Substitutions in a minibinder against a universal stress protein from Pseudomonadaceae

The binder covered a surface of the Pseudomonadaceae universal stress protein formed by its C-terminal strand, the flanking helices and nearby loops. All structures and outcomes were computed predictions, with nothing measured in the laboratory.

Target sequence: MRKILLAFDGSDSSKRAVQYVIDFARMHGATLDVHLINVQHEAVLYGEYVNDEMIDNMQQALLAKAREVLEWPAEQLKGAGIAQQTHALLGNVAEQVSIASKQLGCDTVVMGTRGLGSFSGMLLGSVATRVVHAVPVPVLLVK

Starting binder, 75 residues: DDDVEIFFAYEKKKDGKEYYKIRIKTKNQDVLIIFRKQEGFEEKIKEFLDLFFSGYSKEKKKYLKDLVLKLIKKQ

Initially, the binder's third strand paired with the target backbone at V139, L141 and K143. Its first two strands faced target M122, V132 and H133, and its first helix met target F24, H28, P138 and L140. Each variant was made from, and compared with, the best design so far, termed the incumbent. Residues belong to the binder unless assigned to the target.

1. R to Q at position 36, in the third strand, replaced an arginine that hydrogen-bonded to the target backbone at H133 and V135. The substitution was predicted to be neutral for binding, and the starting design remained the incumbent. Q36 only grazed target V135 and P136, suggesting that the arginine's hydrogen bonds had contributed little overall.

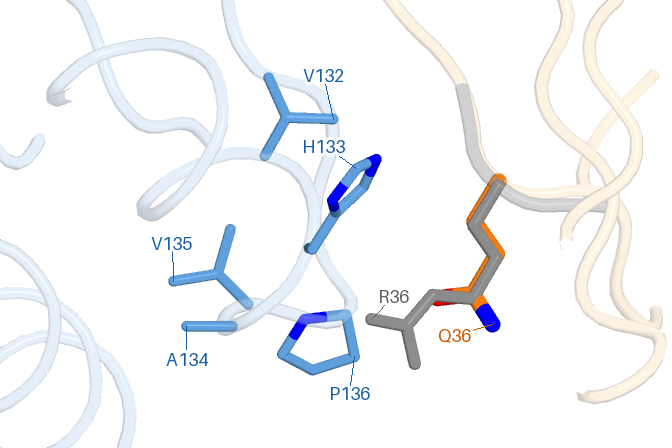
R to Q at position 36 near target H133, V135 and P136, with the old side chain gray, the new one orange and target residues blue. Throughout, dashed lines are the polar contacts of just the one model drawn; the text goes by what most predictions agree on, which may be fewer bonds.

2. F to K at position 8 altered a first-strand residue with no persistent target contact. Carrying it, the binder was predicted to bind far worse than the incumbent, and the variant was dropped. It could not be placed reliably on the target, and the contacts did not explain why.

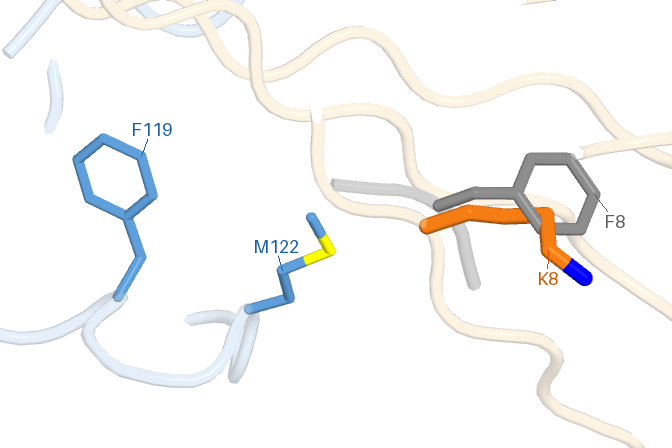
F to K at position 8, with target F119 and M122.

3. K to R at position 21 changed a second-strand residue resting against target M122. The predicted affinity trailed that of the incumbent, which was retained. R21 touched target M122 and L124 and hydrogen-bonded to the M122 backbone, but L32 left that methionine and R36 lost its bonds to the target backbone. Accommodating the broader guanidinium group may have displaced its neighbors.

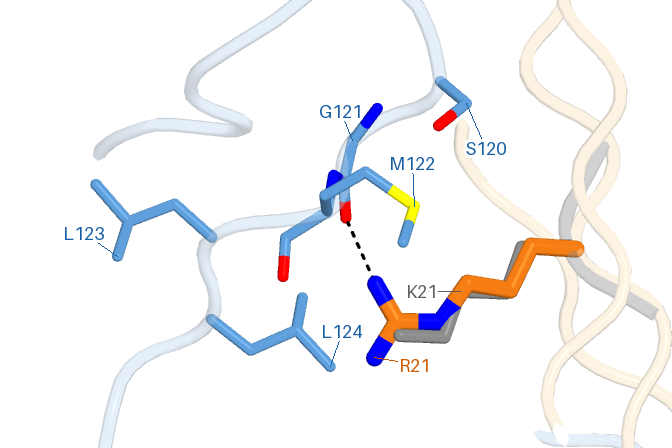
K to R at position 21, with target M122 and L124.

4. K to E at position 17 accompanied R to S at position 23, both in the second strand. K17 had grazed target H133, while R23 had contacted target L116 and M122 near the like-charged target K143. Predicted binding deteriorated, and neither substitution was kept. E17 made no lasting contact. S23 still touched target M122, and target K143 gained a hydrogen bond from S23 and a salt bridge with D30. Lost packing against target L116 may have outweighed these gains, although the substitutions were not separated.

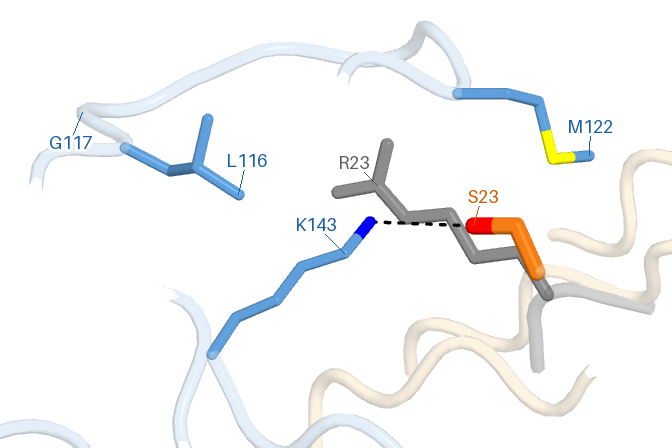
R to S at position 23, with target L116, M122 and K143.

5. K to Y at position 21 was examined, replacing the lysine against target M122. Predicted binding was enhanced, and the variant became the incumbent. Y21 kept that contact, while E11 gained a hydrogen bond to target H133 and I34 reached target L141. An uncharged aromatic ring probably suited the nonpolar methionine better than lysine or arginine did.

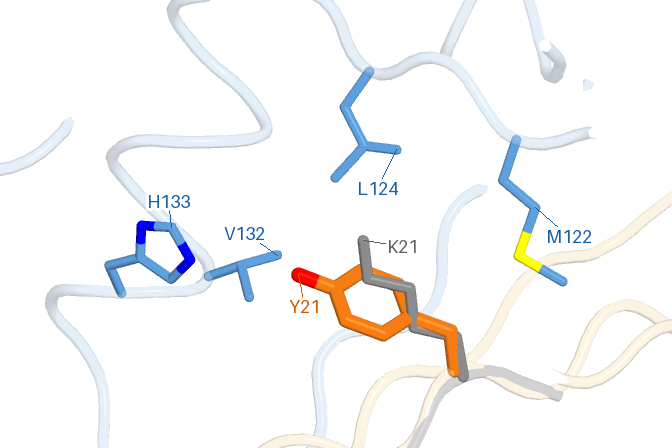
K to Y at position 21, with target M122, L124 and H133.

6. K to L at position 13 was combined with V to I at position 31. K13, in the first strand, had touched target H133, and V31, in the third, target Y20, L140 and V142. The pair was computed to be favorable for binding and was carried forward. Both new residues kept the same partners. Isoleucine may have filled its hydrophobic site more fully, or leucine may have suited the histidine ring, but neither was tested alone.

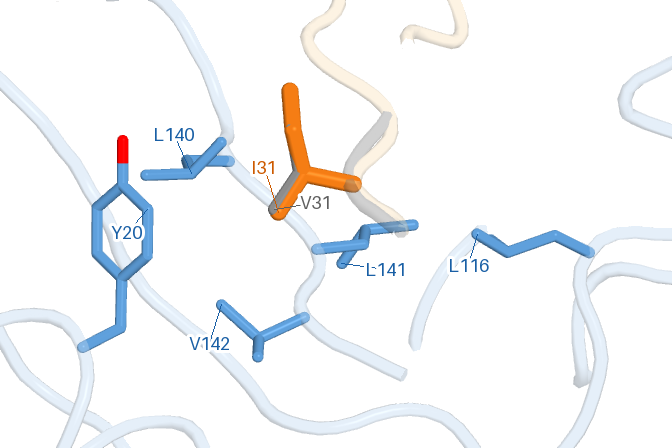
V to I at position 31, with target Y20, L140 and V142.

7. L to F at position 13 enlarged the side chain lying against target H133. With it, the binder was expected to bind worse than the incumbent, so leucine stayed. F13 still met the histidine, but E11 lost its hydrogen bond there, and I34 lost packing with target V139 and L141. The rigid ring may have crowded this edge of the interface.

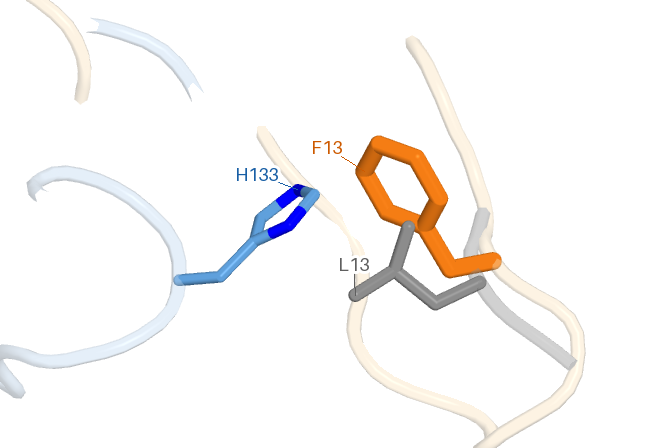
L to F at position 13, with target H133.

8. L to I at position 32 came with F to Y at position 48. L32, in the third strand, had contacted target L116, L124 and L141, and F48, in the first helix, target L140. The modelled affinity exceeded that of the incumbent, and both substitutions were adopted. I32 preserved the backbone pairing with target L141 and lay against target M122 and K143. Y48 met target M1 and P138 and hydrogen-bonded to target T108 and the backbone of target D107. Its hydroxyl plausibly anchored the helix, though its share of the gain was not isolated.

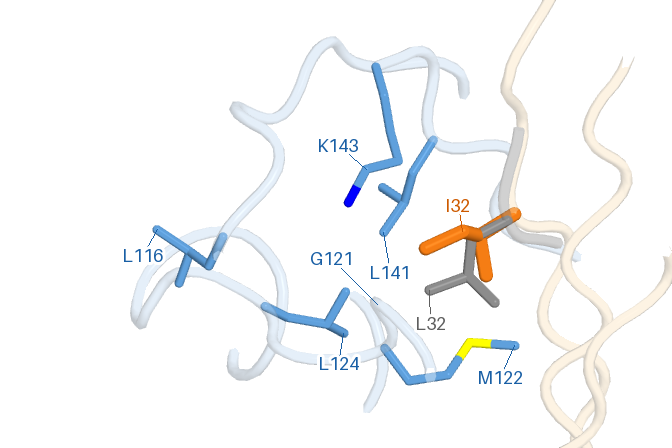
L to I at position 32, with target M122, L141 and K143.

9. Y to M at position 48 and L to E at position 51 both altered the first helix. Y48 had hydrogen-bonded to target D107 and T108, and L51 had leaned on target F24 and H28. Computed binding deteriorated, and the incumbent stood. M48 stayed against target M1 and P138 without the tyrosine's hydrogen bonds, a likely source of the decline. E51 still touched target F24 and bonded to the target backbone at M1.

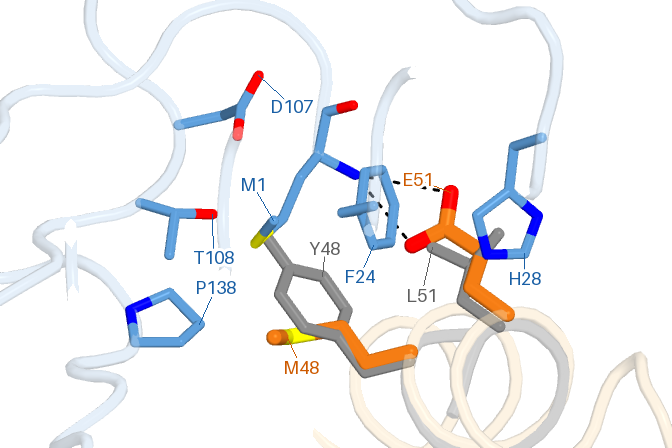
Y to M at position 48 and L to E at position 51, with target M1, F24, H28 and T108.

10. R to L at position 23 was examined with L to S at position 51. R23 had touched target M122 and K143 and bonded to the backbone of target S120, while L51 had covered target F24 and H28. Predicted binding was greatly diminished, and both were discarded. No reliable arrangement of the complex emerged. Disturbing two separate parts of the interface at once may have been too costly.

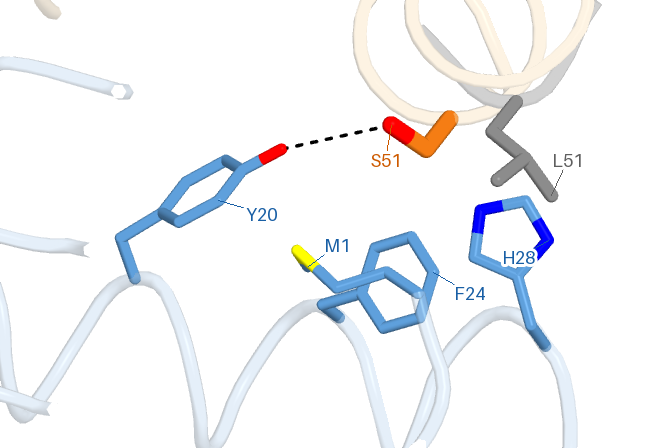
L to S at position 51, with target F24 and H28.

11. Y to M at position 48, made alone, removed the tyrosine that engaged target M1, D107, T108 and P138. It was predicted to be strongly unfavorable for binding and was not kept. Of those partners, M48 retained only P138, and I32, L33's predecessor aside, the neighboring packing also shifted: I32 left target M122, I33 left target L140 and K44 left target P138. A flexible methionine apparently could not replace a ring bearing a hydroxyl.

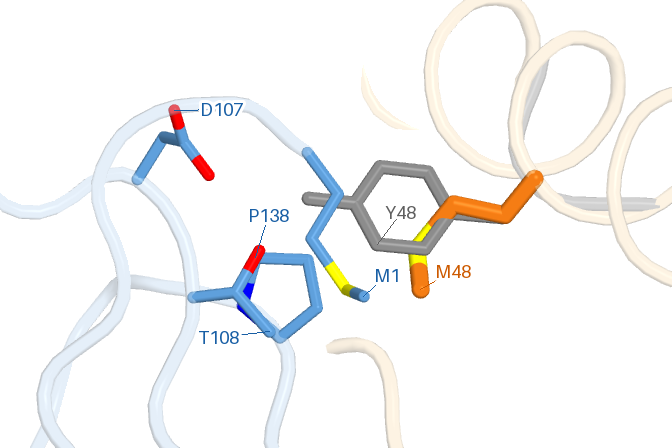
Y to M at position 48, with target M1, D107, T108 and P138.

12. Y to F at position 19 accompanied I to V at position 34. Y19, in the second strand, had rested on target V132 and H133, and I34, in the third, on target V132, V139 and L141. Carrying both, the binder was predicted to bind like the incumbent, which stayed. F19 kept the tyrosine's partners. V34 retained its backbone pairing, but its side chain reached only target V132. New packing by Y21, I32 and I33 may have compensated.

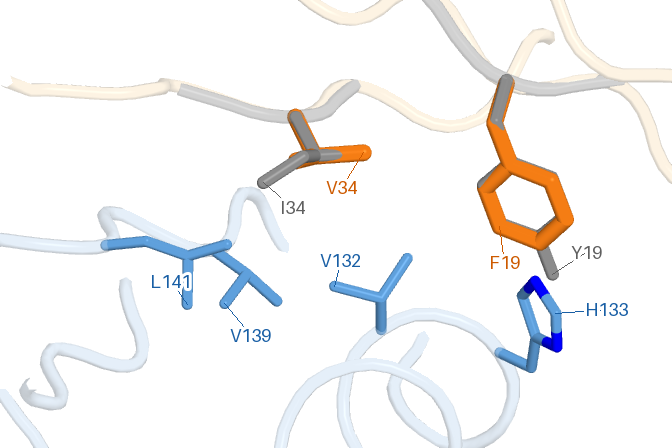
I to V at position 34 and Y to F at position 19, with target V132, H133, V139 and L141.

13. L to E at position 51, made alone, replaced the leucine against target F24 and H28. The predicted affinity roughly equalled that of the incumbent, so leucine remained. E51 kept both contacts, probably through its methylene groups, and bonded to the target backbone at M1. This pointed to position 48 as the liability in variant 9, although the contacts did not clearly explain why that pair fared less badly than methionine alone.

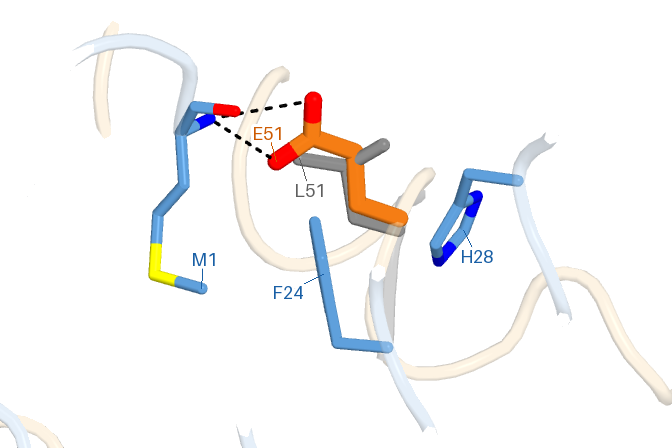
L to E at position 51, with target M1, F24 and H28.

14. L to M at position 13 was paired with Y to E at position 19. Both old residues had touched target H133, and Y19 also target V132. Predicted binding deteriorated sharply, and the variant was dropped. M13 held its contact, but E19 scarcely reached either partner, and E11 lost its hydrogen bond to the histidine. Exchanging an aromatic ring for a charge beside a valine was the likelier cause, though it was not tested separately.

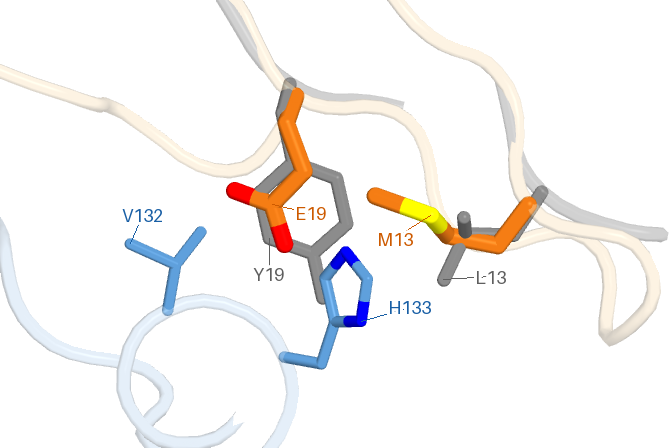
Y to E at position 19 and L to M at position 13, with target V132 and H133.

15. F to D at position 8 and A to M at position 9 were examined together, at first-strand sites that had only brushed target M122. Modelled binding was essentially unaffected, and neither was adopted. D8 remained marginal, whereas M9 settled against that methionine, perhaps offsetting the contacts that F7 and R23 lost with target S120. Phenylalanine thus appeared dispensable at position 8 in this setting, despite variant 2.

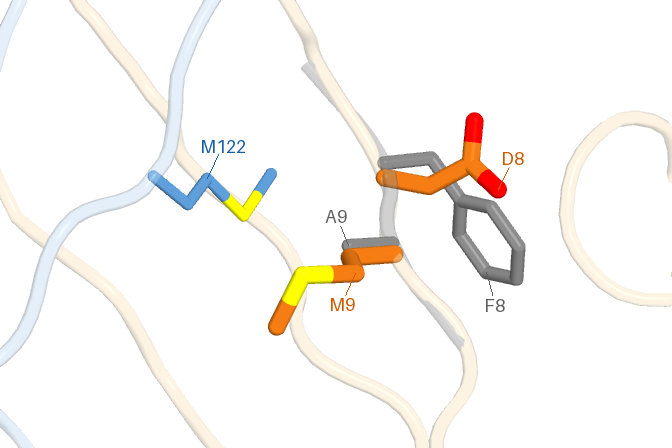
A to M at position 9 and F to D at position 8, with target M122.

16. I to V at position 31 came with L to G at position 51. I31 had contacted target Y20, L140 and V142, and L51 target F24 and H28. The pair was predicted to be unfavorable for binding and was set aside. V31 kept the same partners, but G51 retained only a backbone hydrogen bond to target H28. Reduced packing at either site, or glycine's tendency to loosen helices, could have been responsible.

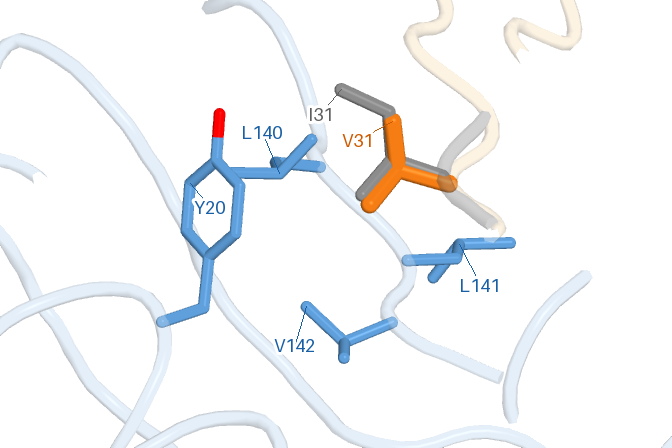
I to V at position 31, with target Y20, L140 and V142.

17. This variant combined E to K at position 11, Y to E at position 21, I to V at position 34 and Y to N at position 48. E11 had bonded to target H133 and Y48 to target D107 and T108. Y21 had touched target M122 and L124, and I34 target V132, V139 and L141. So altered, the binder was expected to bind far worse than the incumbent, which was retained. Its placement on the target was uncertain. Losing both tyrosines was a plausible cause, but no substitution could be singled out.

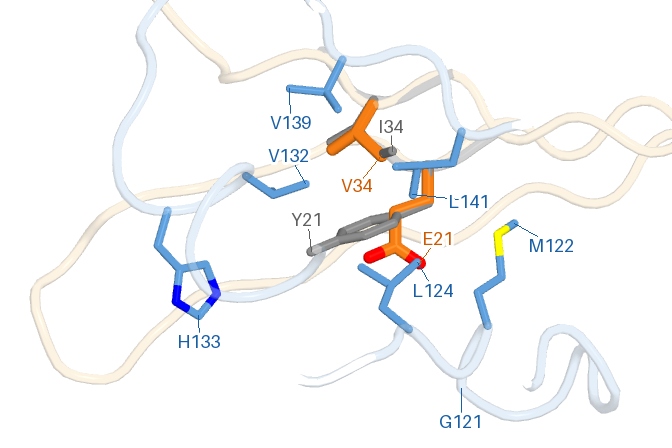
I to V at position 34 and Y to E at position 21, with target M122, L124, V132 and L141.

18. I to L at position 33 was joined by K to R at position 46, Y to F at position 56 and E to K at position 59. I33, in the third strand, had touched target L140. The others, in the two helices and an intervening loop, had no persistent target contact. The computed affinity surpassed that of the incumbent, and all four were carried forward. L33 stayed on target L140, and the other three still made no lasting contact. Elsewhere, Y19 bonded to the backbone of target H133, Q29 bonded to target Y20, and contacts with target S120 disappeared. A subtle reseating of the binder was possible, but the contacts did not identify the cause.

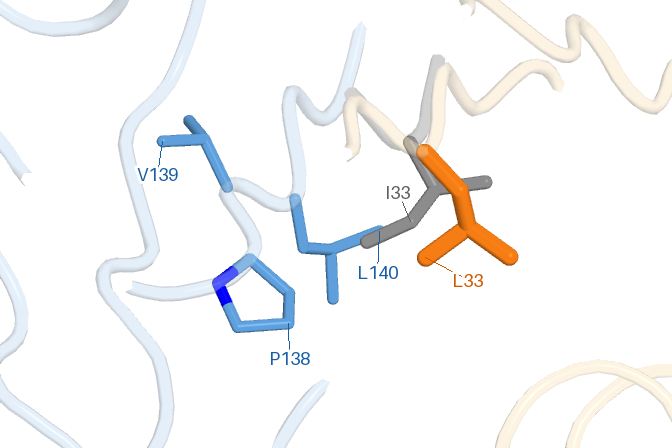
I to L at position 33, with target P138, V139 and L140.

19. R to M at position 23 replaced an arginine that now lay against target F119 and K143. Predicted binding deteriorated, and arginine was retained. M23 contacted target L116 and M122, D30 formed a salt bridge with target K143, and Q29 lost its bond to target Y20. As in variant 4, removing the like-charge pairing brought no net benefit, perhaps because arginine's long, polar-tipped side chain better suited the target loop.

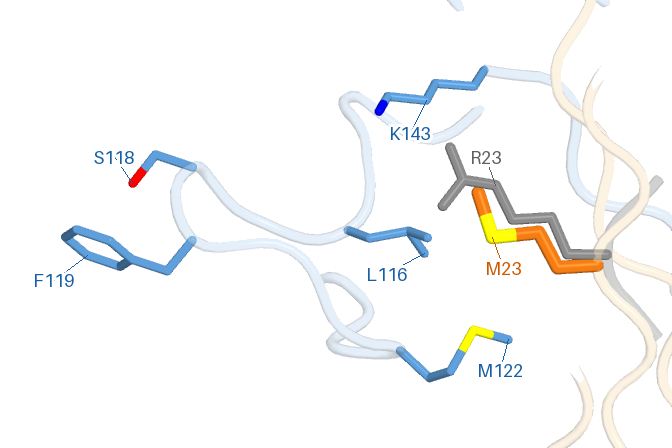
R to M at position 23, with target L116, F119, M122 and K143.

The best design overall was variant 18, which also carried the substitutions of variants 5, 6 and 8 and was predicted to bind far better than the starting design.

Final binder: DDDVEIFFAYEKLKDGKEYYYIRIKTKNQDIILIFRKQEGFEEKIREYLDLFFSGFSKKKKKYLKDLVLKLIKKQ

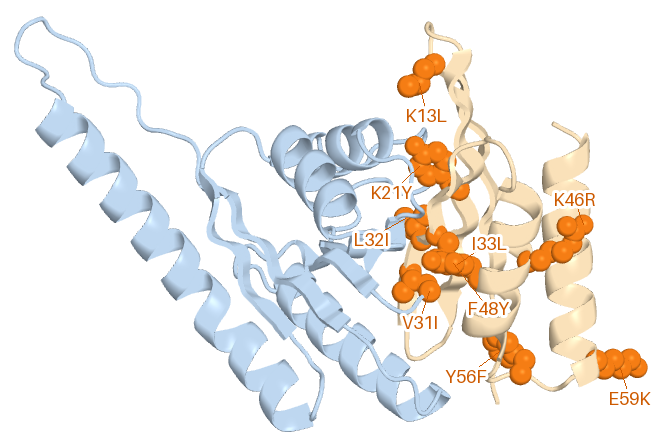
The final complex, with the target pale blue, the binder pale orange and side chains differing from the start as orange spheres.

The predictions favored a binder strand paired with the target's C-terminal strand, with branched hydrophobic side chains at positions 31 to 34 covering target Y20, V132 and V139 to V142. They favored tyrosine at position 21 against target M122, tyrosine at position 48 hydrogen-bonding to target D107 and T108, and arginine at position 23 despite the nearby positive charge. Less directly, they supported leucine at position 13, an aromatic ring at position 19, and enough side chain at position 51, whether leucine or glutamate, to cover target F24 and H28. They disfavored lysine at position 8, phenylalanine at position 13, charge at position 21 and methionine at position 48, along with combinations that put glutamate at position 19 or a very small residue at position 51.